# Fitting a helical minibinder to a YCII-related domain

A phenylalanine sits on a helix of the YCII-related domain-containing protein from Rhodobacterales, its large ring flanked by small glycine and alanine residues. That helix and a neighboring strand are where a 63-residue minibinder is modelled to sit. All structures here are computed, and each effect comes from a prediction's assessment of the interface, with nothing measured.

Target sequence: MYFILLTFAAQKDRLAEYLDGHKAWLQQGFEDGVFLAAGSMTDGEGGAILAVGESEGDLFARVAQDPFVTGGVVEPEIIGVAPTMMDPRLDFLRGGE

Starting binder: MSEQFRFARRFLLRLARSEGASKKSLKTAYEQLSYEDLSPEERALLRAAYEEGLRIIERAEAQ

This is the structural model for those sequences.
Amino acid sequence: MYFILLTFAAQKDRLAEYLDGHKAWLQQGFEDGVFLAAGSMTDGEGGAILAVGESEGDLFARVAQDPFVTGGVVEPEIIGVAPTMMDPRLDFLRGGE
Amino acid sequence: MSEQFRFARRFLLRLARSEGASKKSLKTAYEQLSYEDLSPEERALLRAAYEEGLRIIERAEAQ
């Protein structure tokens, strides 16, 4: 499973220009079963995504297509985690991605 | 070097070293991150990073 951090970067002032494309990109990730959650960081420095269900290389390629990334609004960091403990409320994710 | 160039170079090399990396994925990322406002020098260096990424993937596939 992967945590994707989208930290505001050089072109952050152009956020409004890329926002609709970014939302569509997020929606596609949820529809593909890759994204499980997405939201804004509570400190206002950007956003984060929880992802599963594809290889690290495929995830990097997916993230490179985010209009926020290609527009320079955010700089992504992709953190891979091999879960050793998980809350039972999330056990259904193991069967569905 | 610009912040966009440094990010793009780092991202391509991280992708190339990632588990399950493919040449197709690296090429797509290279095309998406070839920002139009990169200088000619930055463009040449980004292409060099892409070519190194291809070699990394080739070595991993040979194993």

The phenylalanine is target F60. At the start, F11, R14 and L15 of the binder's first helix gather around it, along with S18 from the following loop. Binder F7 rests against target V69, E75 and P76, while Q32 and Y35 of the binder's second helix reach target T70. Each mutant is made from the running best and compared with it.

1. A29Q with L33Y gives a poorer predicted binder. On the binder's second helix, A29 only grazes target A64 and L33 only grazes target V69. With both enlarged, the binder can no longer be placed reliably. Crowding is a plausible cause, but neither edit can be singled out.

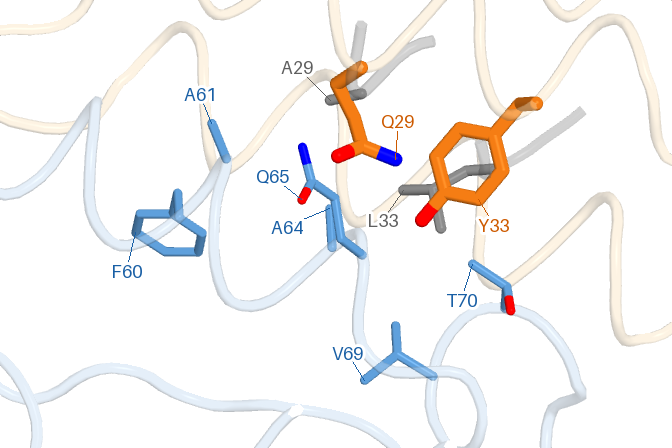
A29Q and L33Y near target A64, Q65, V69 and T70, with old side chains gray, new ones orange and target residues blue. Throughout, dashed lines are the polar contacts of just the one model drawn; the discussion ignores those that don't recur across predictions.

2. S18N with S25L is disfavored by the calculation. Binder S18 nestles against target E56 and F60 and hydrogen-bonds to the backbone of G57, whereas S25, on the second helix, just brushes target A61. The mutant's position is uncertain. Asparagine may fit the serine's niche badly, though the leucine could also contribute.

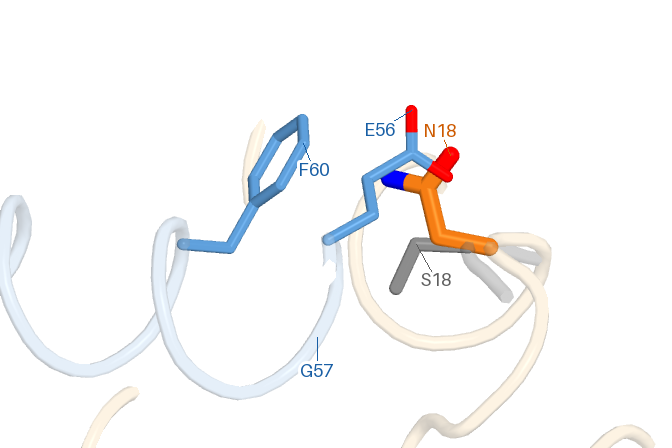
S18N beside target E56, G57 and F60, with the mutant laid onto the earlier design's pose.

3. L15A increases predicted affinity greatly and becomes the running best. Alanine still touches target F60 from the first helix, as leucine did. Elsewhere, binder E19 gains a backbone-to-backbone hydrogen bond with target E56, and binder T28 and Q32 meet target Q65 and A64, respectively. The smaller side chain probably lets the loop and second helix settle closer.

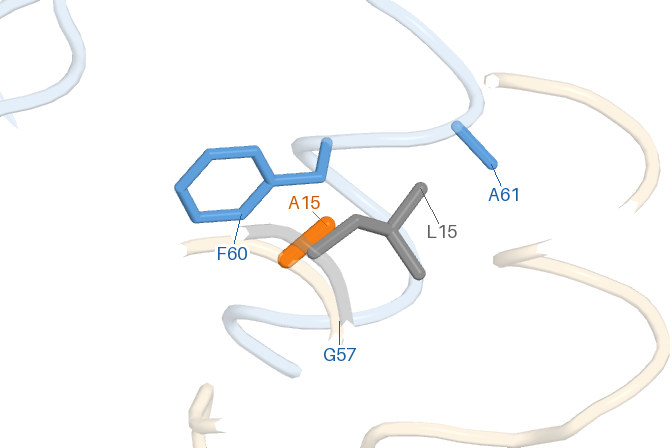
L15A with target G57, F60 and A61.

4. E19S leaves predicted affinity about the same and is not kept. Either loop residue hydrogen-bonds to target E56 and G57 through its own backbone, which may be why the side chain matters little.

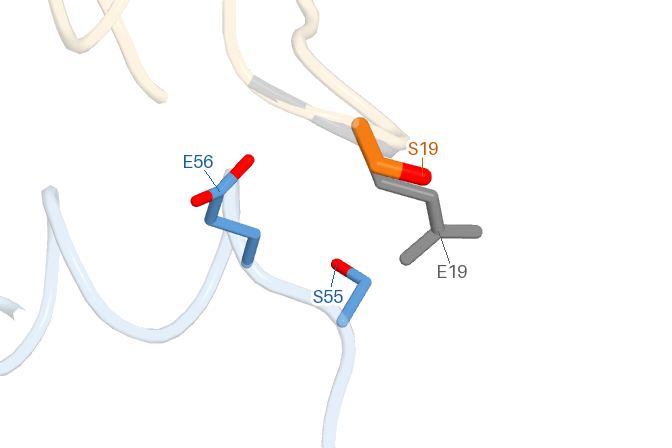
E19S next to target S55 and E56.

5. S18F makes a much poorer predicted binder. The serine fits against target E56 and F60 and bonds to the G57 backbone, but with phenylalanine no dependable complex emerges. A bulky ring without a hydroxyl seems ill suited to this close approach.

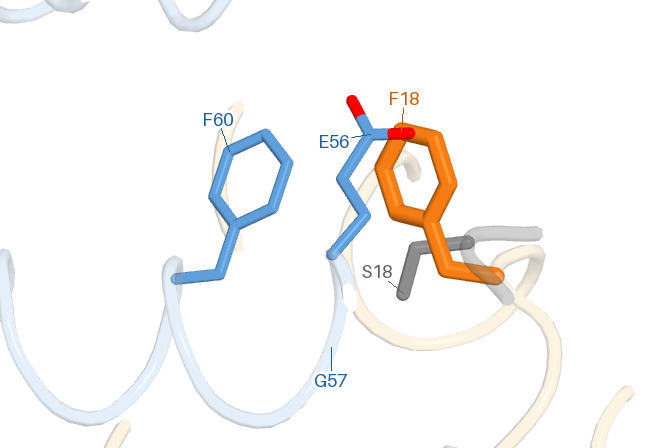
S18F among target E56, G57 and F60.

6. With A21S, predicted affinity decreases. This loop position makes only glancing contact with target G57 before and after, so the contacts do not explain the loss.

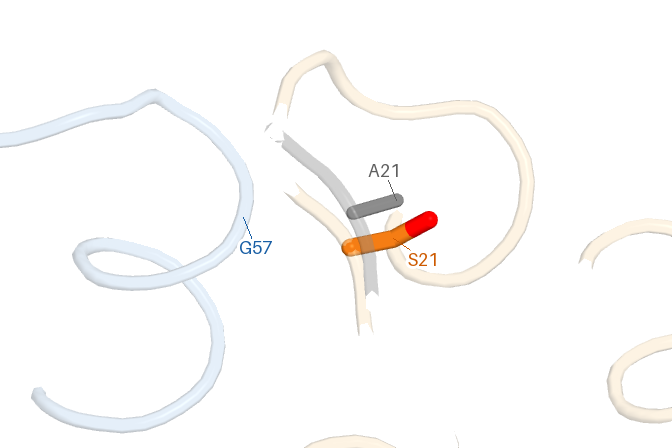
A21S near target G57.

7. F7Y is computed to be strongly unfavorable. The ring still lies against target E75 and P76, but on the binder's other helix Q32 loses touch with target T70. The added hydroxyl may be awkward to accommodate, shifting the binder a little.

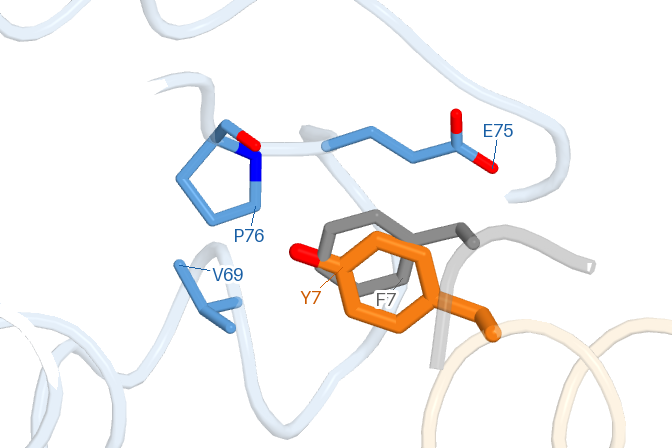
F7Y with target V69, E75 and P76.

8. R14V sharply decreases predicted affinity. Valine keeps this first-helix position in contact with target F60, while binder Q32 again parts from target T70. Arginine's long side chain may cover the ring better, and valine is also less comfortable in a helix.

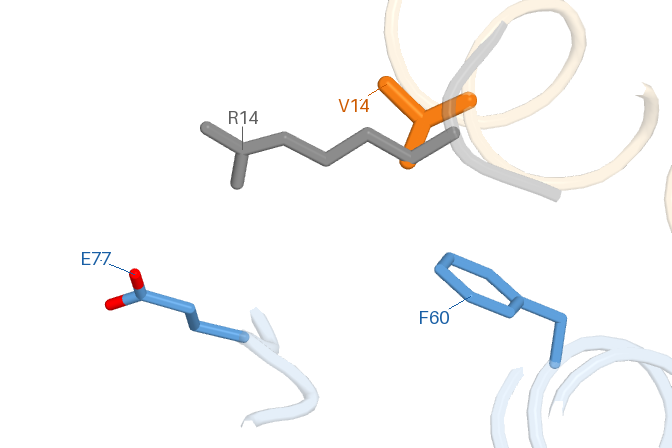
R14V alongside target F60 and E77.

9. F11I is heavily disfavored by the calculation. Binder F11 spans a nonpolar patch of target F60, V63, A64 and P76, and with isoleucine the prediction finds no convincing placement. Hydrophobicity alone appears insufficient without the ring's reach and flat shape.

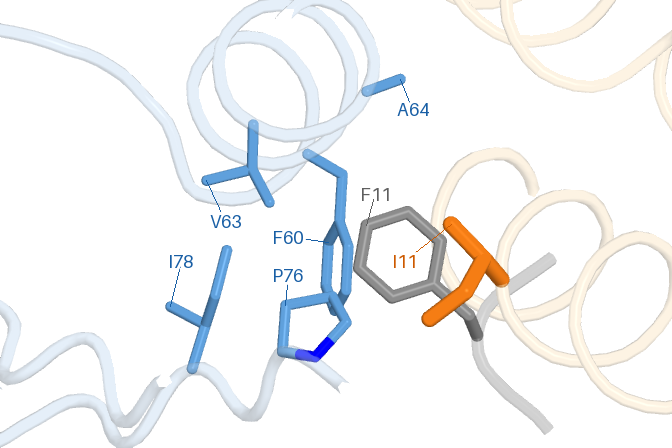
F11I with target F60, V63, A64, P76 and I78.

10. A29T with E36K yields a better predicted binder, and both edits are carried forward. Threonine sits firmly against target A64, which alanine only skimmed, although binder F11 gives up its own contact there. Loop position 36 has no consistent target partner as either residue. The fuller contact at position 29 could explain the gain, but the paired edits leave the credit unresolved.

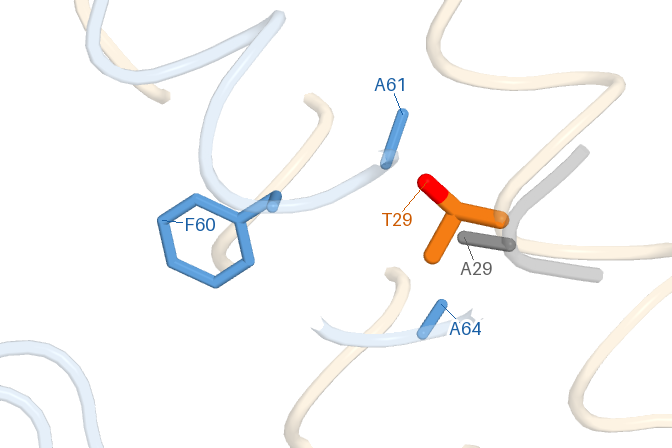
A29T beside target F60, A61 and A64.

11. F7L brings a large decrease in predicted affinity. Phenylalanine touches target V69, E75 and P76, while leucine retains only E75, and binder T28 and Q32 lose target Q65 and T70. Gains elsewhere, including a salt bridge from binder R10 to target E75, do not compensate. Together with F7Y, this suggests a preference for a plain aromatic ring.

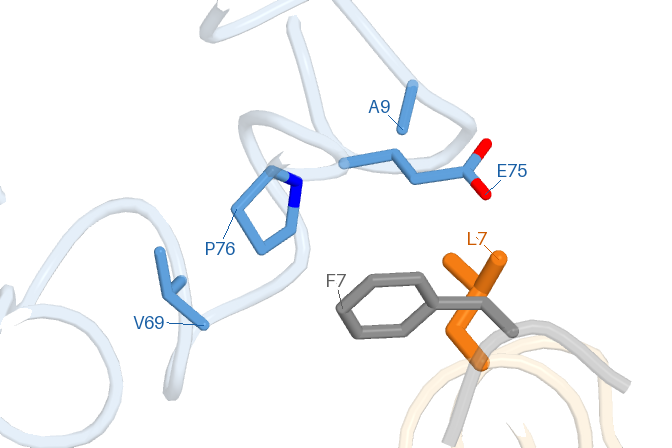
F7L near target A9, V69, E75 and P76.

12. T29L is a far poorer predicted binder. Leucine still meets target A64, but binder F7 loses target V69, binder T28 loses target A61, and a backbone hydrogen bond between binder E19 and target E56 disappears. The longer side chain may act as a wedge that disturbs distant contacts.

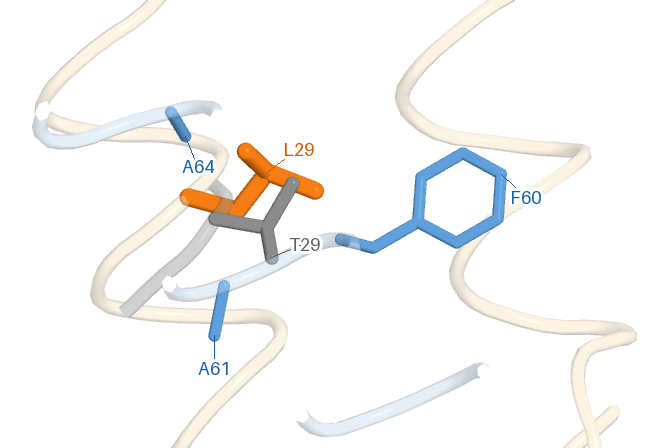
T29L with target F60, A61 and A64.

13. Y35K is favored by the calculation and joins the running best. Lysine keeps the contact with target T70 but drops tyrosine's hydrogen bond to the target V69 backbone. Binder K36 now bonds to that backbone and touches T70, which binder Q32 leaves, and binder T29 gains a hydrogen bond to the target A61 backbone. The benefit seems to come from this rearrangement along the second helix.

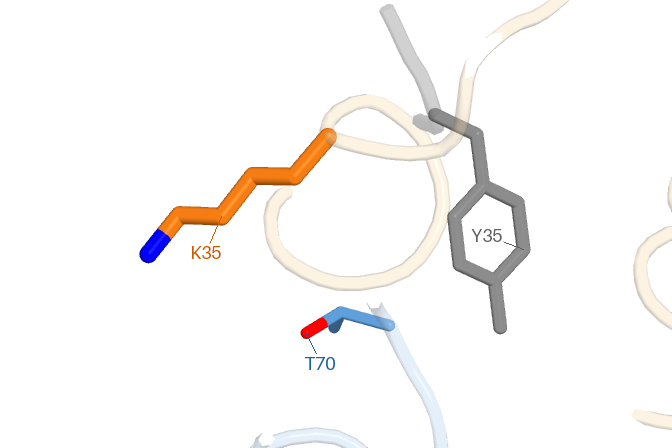
Y35K beside target T70, with the old binder laid onto the new pose.

14. R10V is computed to be roughly neutral, so the running best stands. On the first helix, arginine only brushes target E75 and valine has no lasting contact, so there is probably little to lose.

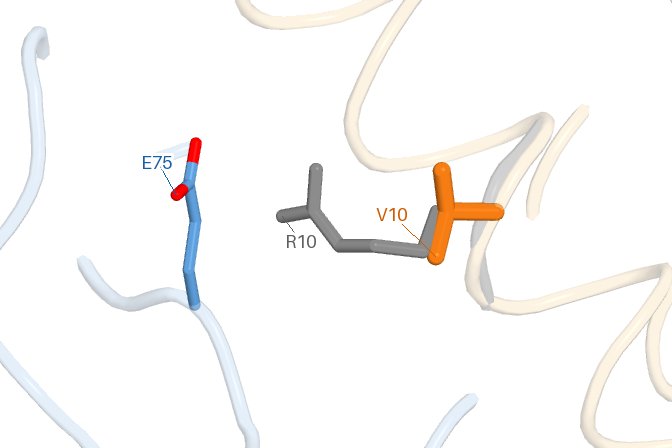
R10V near target E75.

15. With F11S, predicted affinity decreases steeply. In the running best, the ring lies across target F60, V63, P76 and I78, whereas the serine mutant has no well-defined binding position. A small polar group presumably leaves that hydrophobic patch unfilled.

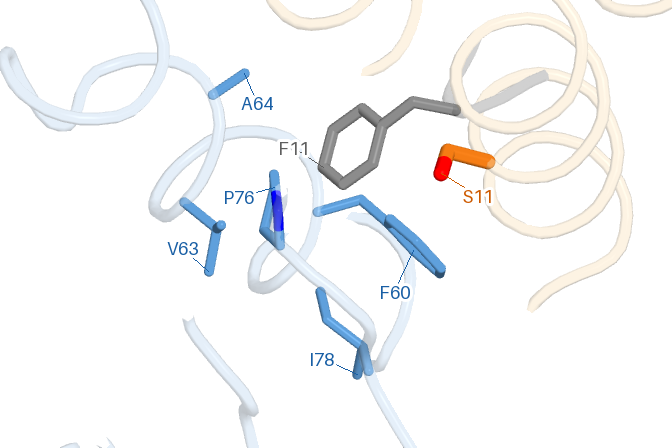
F11S among target F60, V63, A64, P76 and I78.

16. A15V is computed to be highly unfavorable. Alanine sits against target F60, and valine leaves the binder's placement in doubt. Since leucine also fares much worse than alanine, the likely reason is limited room beside the ring, with valine's branch near the backbone especially hard to fit.

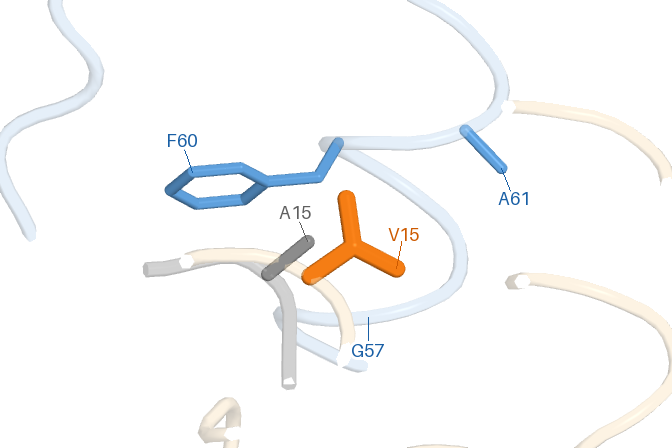
A15V next to target G57, F60 and A61.

17. Q32F makes no clear difference to predicted affinity and is not carried forward. Phenylalanine preserves glutamine's contacts with target A64 and Q65 and also reaches T70. Touching more of the target does not necessarily make a better predicted binder.

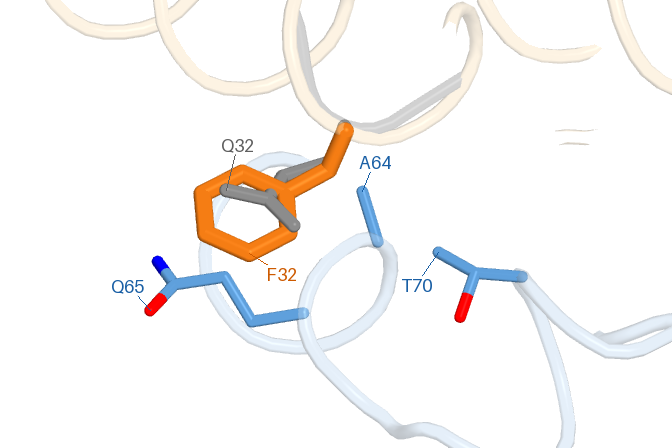
Q32F with target A64, Q65 and T70.

The overall best is mutant 13, which carries L15A, A29T, Y35K and E36K. It is a far better predicted binder than the start, and its interface is modelled with confidence.

Final binder: MSEQFRFARRFLLRAARSEGASKKSLKTTYEQLSKKDLSPEERALLRAAYEEGLRIIERAEAQ

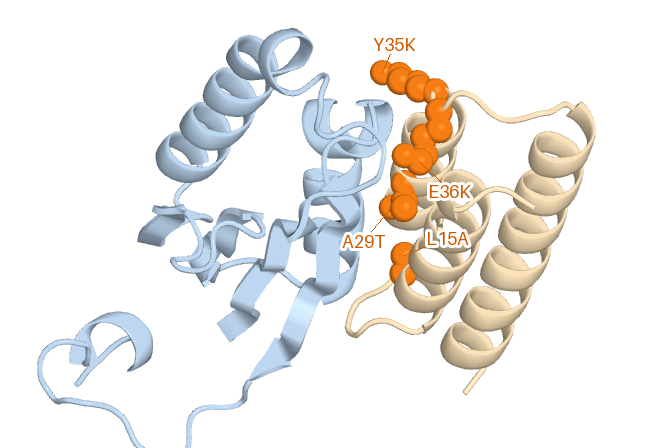
The whole final complex, with the target pale blue, the binder pale orange and side chains that differ from the start as orange spheres.

The predictions favor a binder whose first helix fits closely around target F60 and the adjoining nonpolar surface. That means phenylalanine at binder position 11 for target F60, V63, P76 and I78, and another at position 7 for target V69, E75 and P76. Beside target F60, they favor a long arginine at binder position 14 and a small alanine at 15. In the binder's loop, serine at 18 and the backbone of 19 supply hydrogen bonds around target E56 and G57, and alanine is preferred to serine at 21.

On the second helix, the favored combination has a compact threonine at 29 near target A61, with binder T28 and Q32 along the same target helix. Lysines at 35 and the adjacent loop position 36 meet target T70. Binder positions 10, 19 and 32 tolerate the replacements tried. The calculations argue against extra bulk at 15 or 18, leucine at 29, valine at 14, and replacing F7 or F11, even with another hydrophobic or aromatic residue of the kinds tried here.